# Nanobody substitutions against an Aquimonas ArsR/SmtB transcription factor

A lone tyrosine is the only aromatic residue at this site on an ArsR/SmtB family transcription factor from Aquimonas. It sits on a strand, beside a helical face carrying leucine, lysine and arginine. The binder was a 120-residue nanobody, numbered sequentially along its chain. All structures and outcomes here were computed, with effects on binding inferred from modelled complexes rather than measured.

Target sequence: MQSDLALRRLAALAQPTRLALFRRLLRRGSEGVSASWLMAEFGIGGTALSFHLKALLRAGLIDGVSSPDGPRYRAQPRALGELLEAIAAECCIEAERGCDLDRRSNPPTTATLAVPLRTQEPLHAPA

Starting nanobody: DVQLVESGGGLVQAGGSLGLSCAASGTIFSDGIVGWYRQAPGKQREMVATSLDDETLTYADSAKGRFTISRDNAKNTVYLQMNSLKPEDTAVYYCNYWDLDYDPGGDNYWGQGTQVTVSS

The predicted pose of the binder on its target:
């Protein structure tokens, strides 16, 4: 995956509304959903939805499929998988041994790397 | 009003190639999704290829490696180059434009279709 595409995908997901939209579309599967459904579900207007969907579309994280009932939006799980693989490949290149990303079948007995991950809720300007 | 006109369909032997084009009037493709769809007899219309811009292209699995979508913004035209054609590619091929700038649930625009027939 080229780095420009990876950056576009990360940037598209680095926004609370777009991340929520993308995760919901992943749950809805290959049938996708209409724009009116998304506007109702997220309580956002058409202009705001269009802005977010265009960013996701241009990143290739979602696509639009036309139908007699109008456009439906659906997630591209392959695009997410490609992004994650590209990131993981860079992570493990510098590790000489034990890239622990794949040690799910033998979990550590104690977490000696108990680095506290402090996630701060992002300050969100009122819409 | 928006009109989409497909051309380039016809009869071709299996393994052959065919180029489709779709010219638009009453709109500009630049800020929307343009695409090719097809409908075989007795089947639902299905996506073949779409383009949002020069770099954001989507292909159905059946089209990957054989078909290429491209666009010429100066001519307001979208193309579908179809290579290595198979009898199962026989269908009516439709051009579609989906304008994203004004309404994310807004109208799709469809052409009337062009017949592609691939003989074995």
């Amino acid at each position: 995956m080229q780095s420009d595409l990876a950056l576009r995908r990360l940037a598209a997901l680095a926004q609370p509304t777009r991340l929520a939209l993308f995760r919901r579309l992943l749950r809805r599967g290959s049938e996708g959903v209409s724009a009116s459904w998304l506007m109702a579900e997220f309580g956002i207007g058409g202009t705001a939805l269009s802005f977010h969907l265009k960013a996701l579309l241009r990143a290739g994280l979602i696509d639009g499929v036309s139908s007699p009932d109008g456009p439906r939006y659906r997630a591209q799980p392959r695009a997410l998988g490609e992004l994650l693989e590209a990131i993981a490949a860079e992570c493990c290149i510098e590790a000489e041994r034990g890239c622990d990303l794949d040690r799910r079948s033998n979990p550590p007995t104690t977490a000696t790397l108990a680095v506290p991950l402090r996630t701060q809720e992002p300050l969100h300007a009122p819409a | 009003d928006v009109q989409l006109v497909e051309s380039g369909g016809g009869l071709v032997q299996a393994g052959g190639s065919l180029g489709l084009s779709c010219a638009a009037s009453g709109t500009i493709f630049s800020d929307g999704i343009v695409g090719w769809y097809r409908q075989a007899p007795g089947k639902q219309r299905e996506m073949v290829a779409t383009s949002l811009d020069d770099e954001t292209l989507t292909y159905a699995d059946s089209a990957k490696g054989r078909f290429t979508i491209s666009r010429d913004n100066a001519k307001n035209t979208v193309y579908l180059q179809m290579n290595s054609l198979k009898p199962e590619d026989t269908a009516v091929y439709y051009c579609n434009y989906w304008d994203l700038d004004y309404d994310p649930g807004g109208d799709n625009y469809w052409g009337q279709g062009t017949q592609v027939t691939v003989s074995s």

In the starting model, the nanobody's CDR3 spanned both surfaces: W98 lay against the target's G64, P71 and Y73, while L100, D101 and P104 met the helices. L52 in CDR2 rested on target L57 and R58, and framework residues Y37 and W110 on target S66.

Every substitution below is in the nanobody. Each trial was compared with the parent sequence, the best design up to that point, and was carried forward only if it ranked higher.

## Trial 1: T58N and L100M

T58N in CDR2 with L100M in CDR3 improved predicted binding, and both entered the parent sequence. Position 58 only grazed target D63, before and after. M100 kept the leucine's backbone hydrogen bond to target S50 and its packing on K54, and also reached L57 and Y73. Nearby, the nanobody's W98 gained a hydrogen bond to Y73. A long, flexible methionine plausibly suits the space between helix and strand, although the two substitutions were not separated.

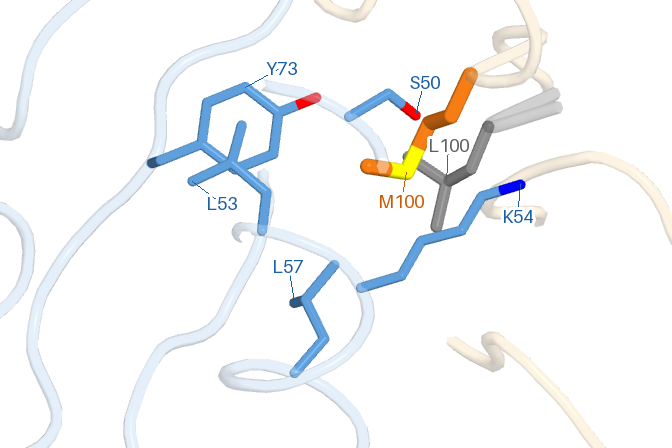
L100M beside target S50, K54, L57 and Y73, with the old side chain gray, the new one orange and target residues blue. Only one of the repeated predictions is pictured each time, with dashes for its possible hydrogen bonds; the discussion ignores those that don't recur across predictions.

## Trial 2: L52I

L52I in CDR2 ranked far lower. Leucine had packed on both L57 and R58 of the target, whereas isoleucine reached only L57, and the salt bridge from nanobody D53 to R58 disappeared. Since the two side chains are similarly hydrophobic, the difference probably lay in shape: isoleucine branches closer to the backbone.

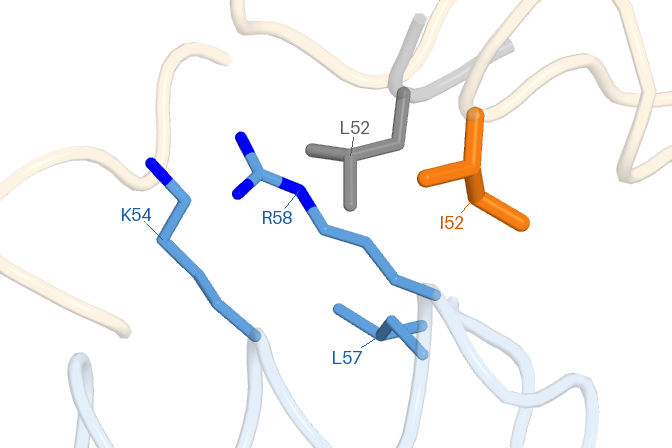
L52I with target K54, L57 and R58.

## Trial 3: W98I

With W98I in CDR3, predicted binding was essentially unchanged. Tryptophan had covered target G64, V65, S66, P71 and Y73 and hydrogen-bonded to Y73; isoleucine retained only V65 and P71. Salt bridges to target R58 and K54 were lost, while one to R8 appeared and nanobody I33 picked up G64. These gains may have compensated, but the parent sequence kept its tryptophan.

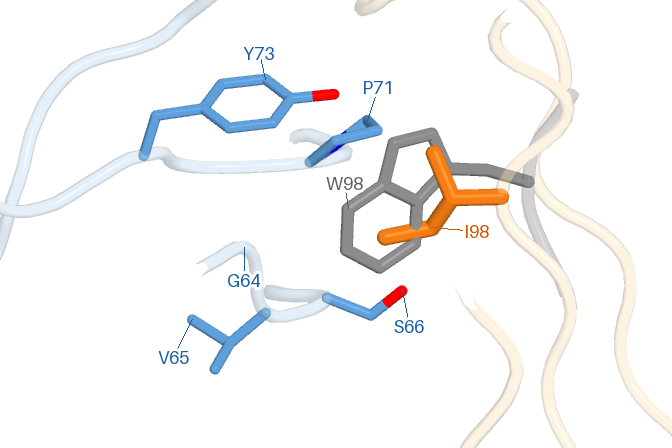
W98I against target G64, V65, S66, P71 and Y73.

## Trial 4: D53L and P104I

Combining D53L in CDR2 with P104I in CDR3 had a strongly negative predicted effect. The aspartate had paired with target R58, and the proline had nestled among A35, G46, L49, S50, L53 and Y73. The variant had no reliable pose. Either losing the charge or loosening the loop could have been responsible.

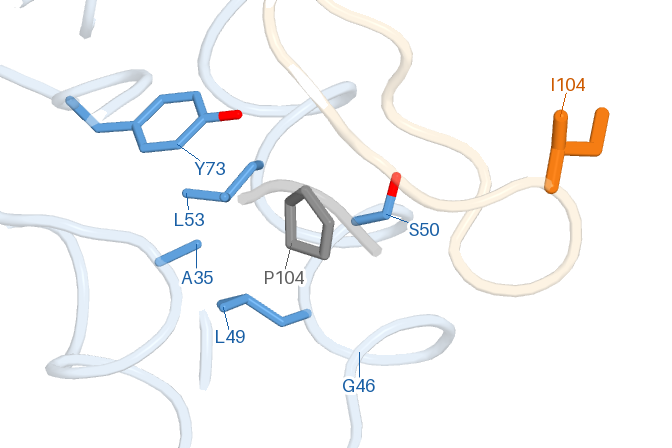
P104I, with the variant laid onto the earlier design's pose, near target A35, G46, L49, S50, L53 and Y73.

## Trial 5: W98Q and M100F

The CDR3 pair W98Q and M100F underperformed badly in silico. The original residues had flanked target Y73, one covering the strands and the other reaching K54 and L57. With a smaller polar group at 98 and a rigid ring at 100, the model settled on no convincing arrangement, and this trial could not apportion the loss.

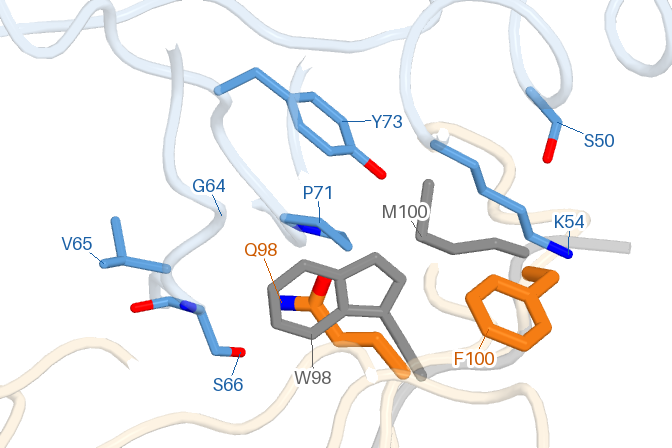
W98Q and M100F, with the variant laid onto the earlier design's pose, near target S50, K54, S66, P71 and Y73.

## Trial 6: N96D

N96D, at the base of CDR3, ranked higher and was carried forward. Both asparagine and aspartate hydrogen-bonded to target S66, so the contacts alone did not explain the gain. A carboxylate may simply be a better acceptor for the serine hydroxyl.

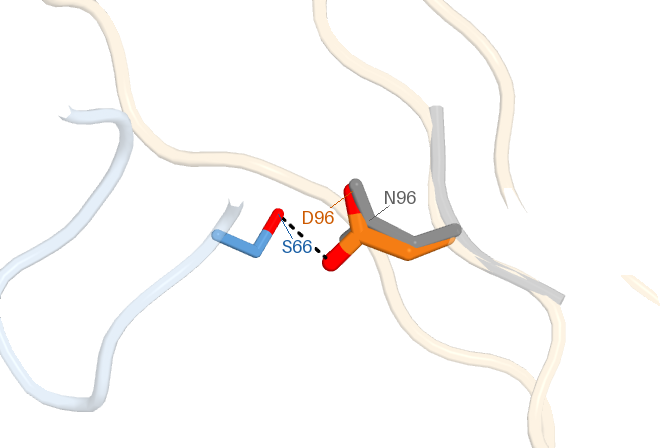
N96D next to target S66.

## Trial 7: W98L

Predicted binding was sharply reduced by W98L. Of the tryptophan's broad footprint on the target strands, leucine kept only P71, and nanobody N108 lost its own packing on that proline. Isoleucine had also held target V65, which may be why it was tolerated, though it was tested in an earlier parent sequence.

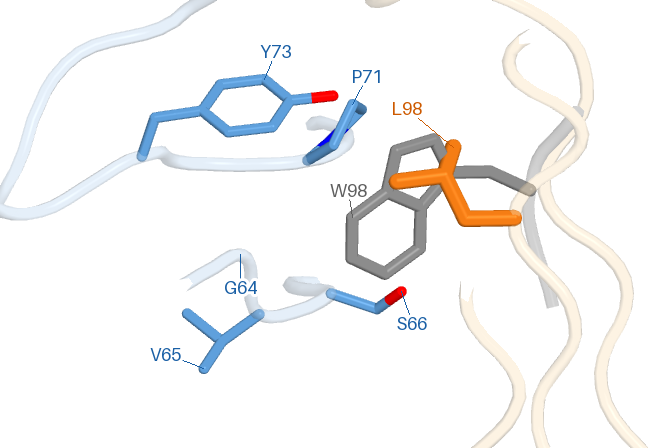
W98L over target G64, V65, S66, P71 and Y73.

## Trial 8: W98I and G106K

W98I together with G106K, both in CDR3, ranked lower. Isoleucine again held only target V65 and P71, and the salt bridges to R58 and K54 again disappeared. Glycine 106 had brushed P71, while lysine found no lasting partner. The lysine is a suspect because W98I alone had been neutral, but the parent sequence had since acquired D96, so the comparison was imperfect.

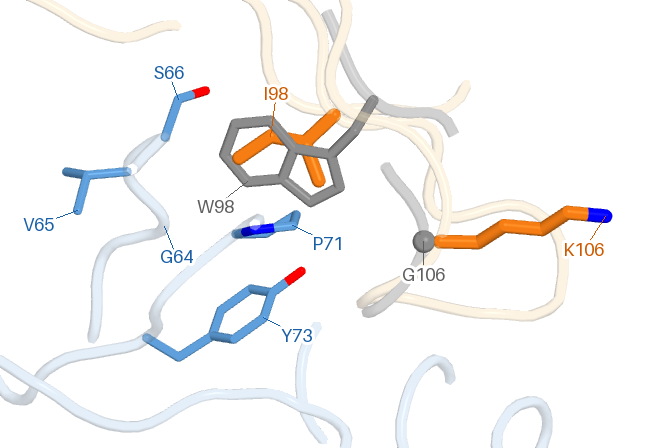
W98I and G106K, with target G64, V65, S66, P71 and Y73.

## Trial 9: E55R and G106D

E55R in CDR2 and G106D in CDR3 left the ranking about level and were not retained. Neither residue at 55 engaged the target consistently. Unlike glycine, D106 hydrogen-bonded to the backbone of target A35 and S36 and to the S36 side chain, a natural role for aspartate near the start of a helix. However, the salt bridge between nanobody D101 and target K54 was lost, perhaps cancelling any benefit.

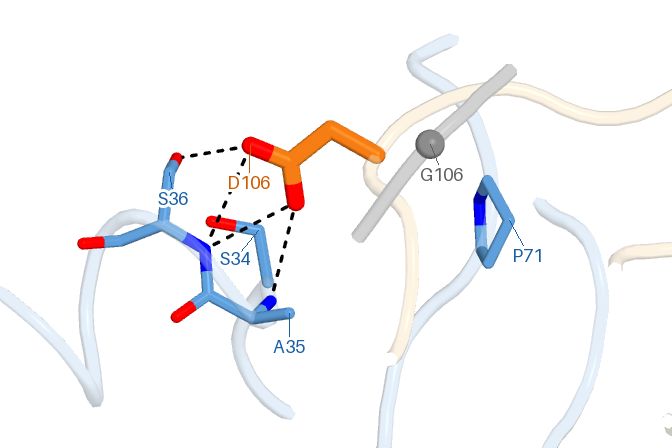
G106D beside target S34, A35, S36 and P71.

## Trial 10: W98Q

On its own, W98Q had a large negative predicted effect. Glutamine preserved the hydrogen bond to target Y73 but packed only on P71, giving up G64, V65 and S66. The hydrogen bond was apparently insufficient without nonpolar coverage of the strand.

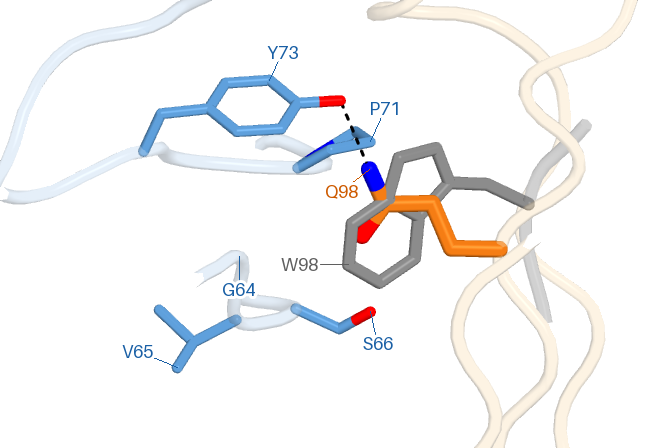
W98Q facing target G64, V65, S66, P71 and Y73.

## Trial 11: D96W

D96W made little difference to predicted binding, and aspartate stayed. The hydrogen bond to target S66 gave way to packing across G64, V65, S66 and P71. Meanwhile, nanobody M47 and W98 lost contact with V65, and the salt bridge to target R58 vanished as one to R8 formed. The new ring seems to have redistributed contacts without a net gain.

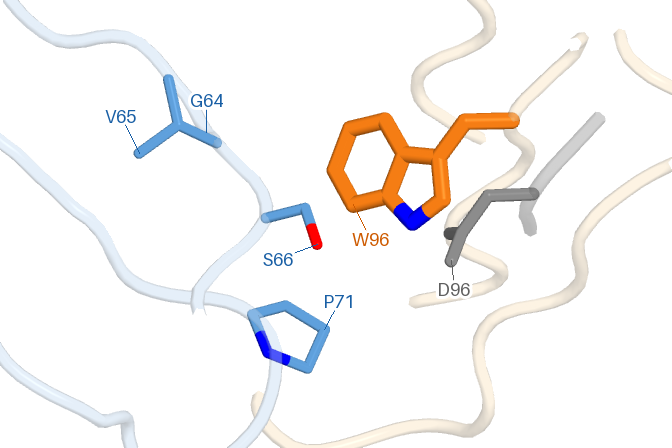
D96W against target G64, V65, S66 and P71.

## Trial 12: L52D

L52D fell far below the parent sequence in the ranking. It put a short, charged side chain where leucine had packed on target L57 and R58, and no dependable pose emerged. Despite the nearby arginine, this position appears to need a well-fitted nonpolar group.

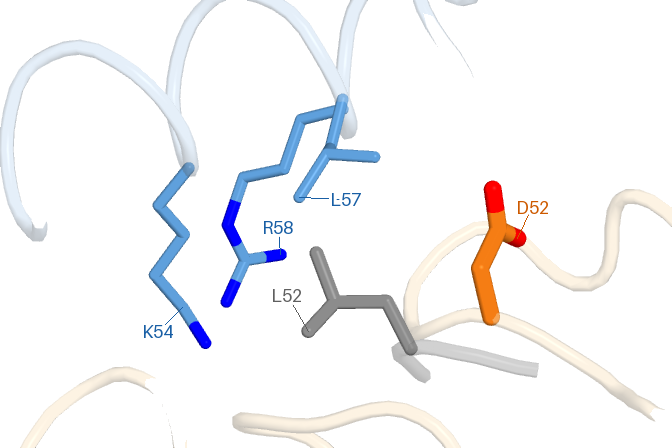
L52D near target K54, L57 and R58.

## Trial 13: M100Y

M100Y greatly reduced predicted binding. Tyrosine still packed on target K54 and L57, but lost methionine's contact with Y73 and the backbone hydrogen bond to S50. Further along CDR3, Y102 lost its backbone bond to target T47, and P104 came away from A35 and L53. A bulky ring probably disturbed the loop's seating, which would also fit the result for the pair containing M100F.

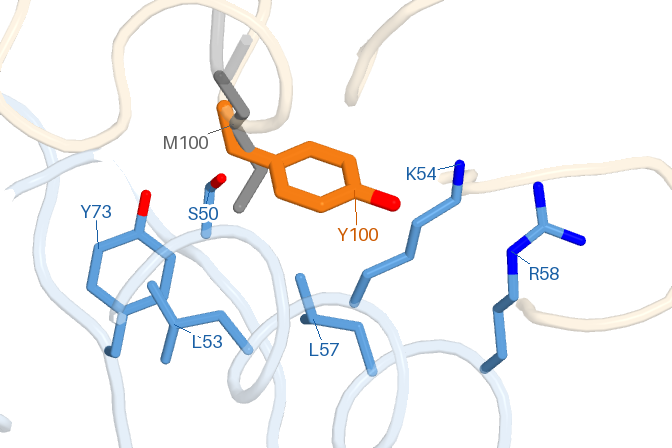
M100Y among target S50, L53, K54, L57, R58 and Y73.

## Trial 14: W98Q and M100L

Pairing W98Q with the reversion M100L ranked much lower. Glutamine touched only target P71, while leucine kept S50, K54 and L57 but not Y73. Both positions had therefore let go of the tyrosine. W98Q alone had already caused a large drop, and restoring leucine did not rescue it.

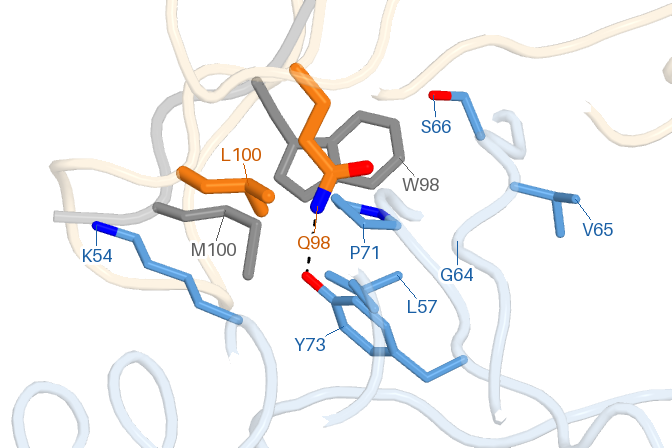
W98Q and M100L with target K54, L57, G64, V65, S66, P71 and Y73.

## Trial 15: D96Y

The predicted effect of D96Y was strongly negative. Tyrosine packed on target S66 without reproducing the aspartate's hydrogen bond. Nanobody M47 and W98 lost V65, and W98 also lost its bond to Y73. Size alone cannot explain this, since tryptophan was tolerated here; tyrosine may have disturbed its neighbours without supplying equally broad packing in return.

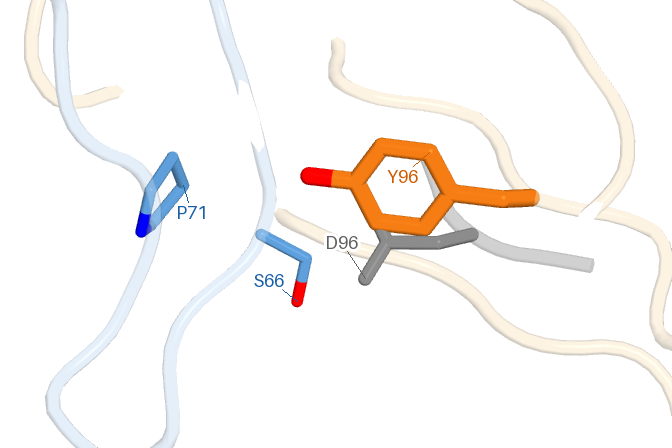
D96Y beside target S66 and P71.

## Trial 16: Y102T

Y102T in CDR3 outperformed the parent sequence in silico and replaced it. The tyrosine had made a backbone-to-backbone hydrogen bond with target T47, whereas threonine had no persistent contact. Nanobody G105 gained a backbone bond to target S36 and T56 packed on L57, while P104 lost A35, L49 and S50. The loop may have settled more favorably, but these mixed changes gave no clear explanation.

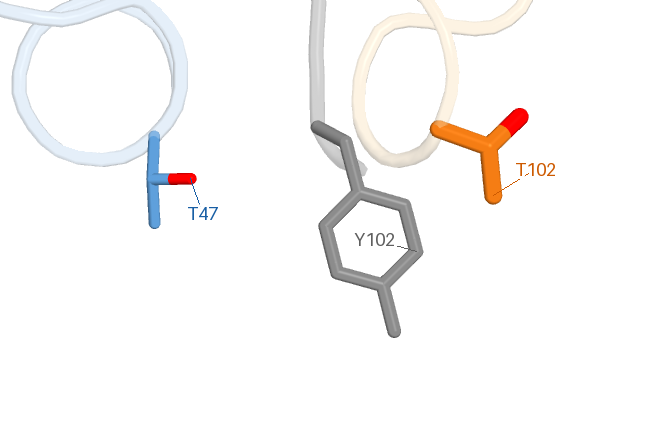
Y102T near target T47.

## Trial 17: L52N

With L52N, predicted binding dropped steeply. Asparagine is close to leucine in size but polar, and the model could no longer place the nanobody with confidence. Together with the isoleucine and aspartate results, this suggested that packing on target L57 and R58 depends on both shape and hydrophobicity.

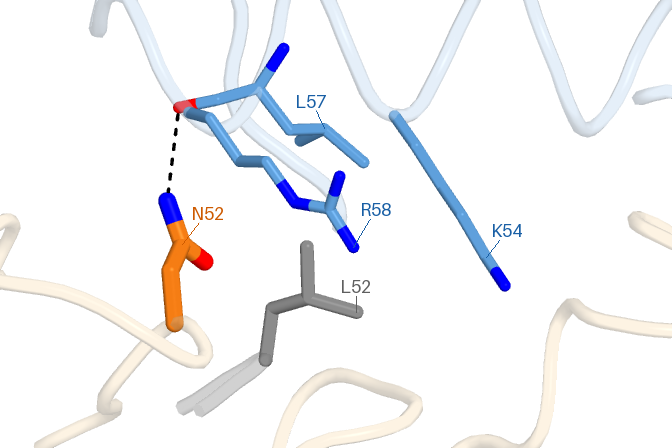
L52N with target K54, L57 and R58.

## Trial 18: D31Y and N108F

D31Y in CDR1 with N108F in CDR3 ranked far lower. D31 had only skimmed target K54, and tyrosine found no regular partner. N108 had hydrogen-bonded to target S66 and packed on P71; phenylalanine packed on V65, S66 and P71 but could not make that bond. The pose shifted, separating nanobody Y37 from S66 and I33 from L57. Crowding at the strand is plausible, though neither substitution was tested alone.

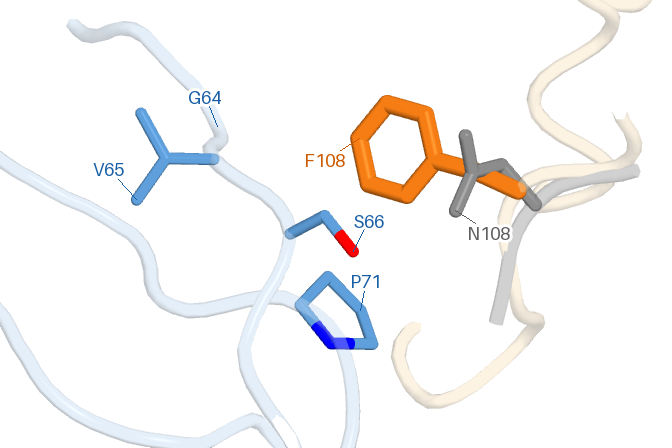
N108F, with the old binder laid onto the new pose, near target G64, V65, S66 and P71.

## The resulting design

The best design came from trial 16 and carried T58N, N96D, L100M and Y102T. It ranked far above the starting nanobody, with a confidently modelled interface.

Final nanobody: DVQLVESGGGLVQAGGSLGLSCAASGTIFSDGIVGWYRQAPGKQREMVATSLDDETLNYADSAKGRFTISRDNAKNTVYLQMNSLKPEDTAVYYCDYWDMDTDPGGDNYWGQGTQVTVSS

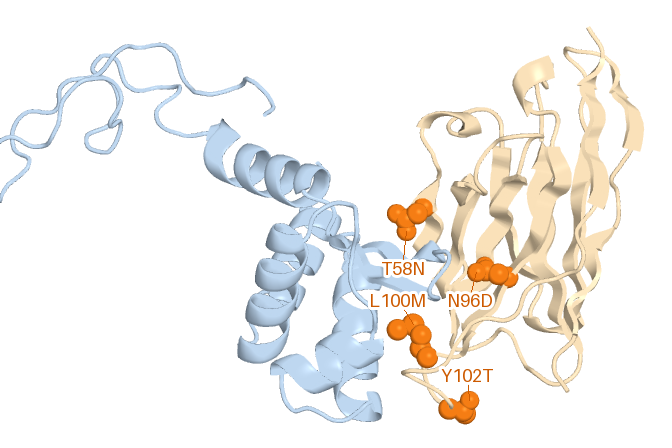
The whole final complex, with the target pale blue, the nanobody pale orange and side chains that differ from the start as orange spheres.

## What this target wants from a binder

On the helical face, the predictions favor leucine at nanobody position 52, against target L57 and R58, and flexible methionine at 100, reaching from S50, K54 and L57 to Y73. Nanobody D53 and D101 pair with target R58 and K54, although neither was tested alone. Threonine was preferred to tyrosine at 102, for reasons that remain unclear.

On the strands, they favor tryptophan at 98, covering target G64, V65, P71 and Y73, with isoleucine the only replacement that was tolerated. Target S66 is best served by small polar partners, aspartate at 96 and probably asparagine at 108, alongside framework Y37 and W110.

The modelling argues against isoleucine or polar residues at 52, leucine or glutamine at 98, tyrosine at 96 and aromatic rings at 100. Changing D53 and P104 together was also costly. Extra local contacts were no guarantee of better predicted binding, since they often came at the expense of others across the interface.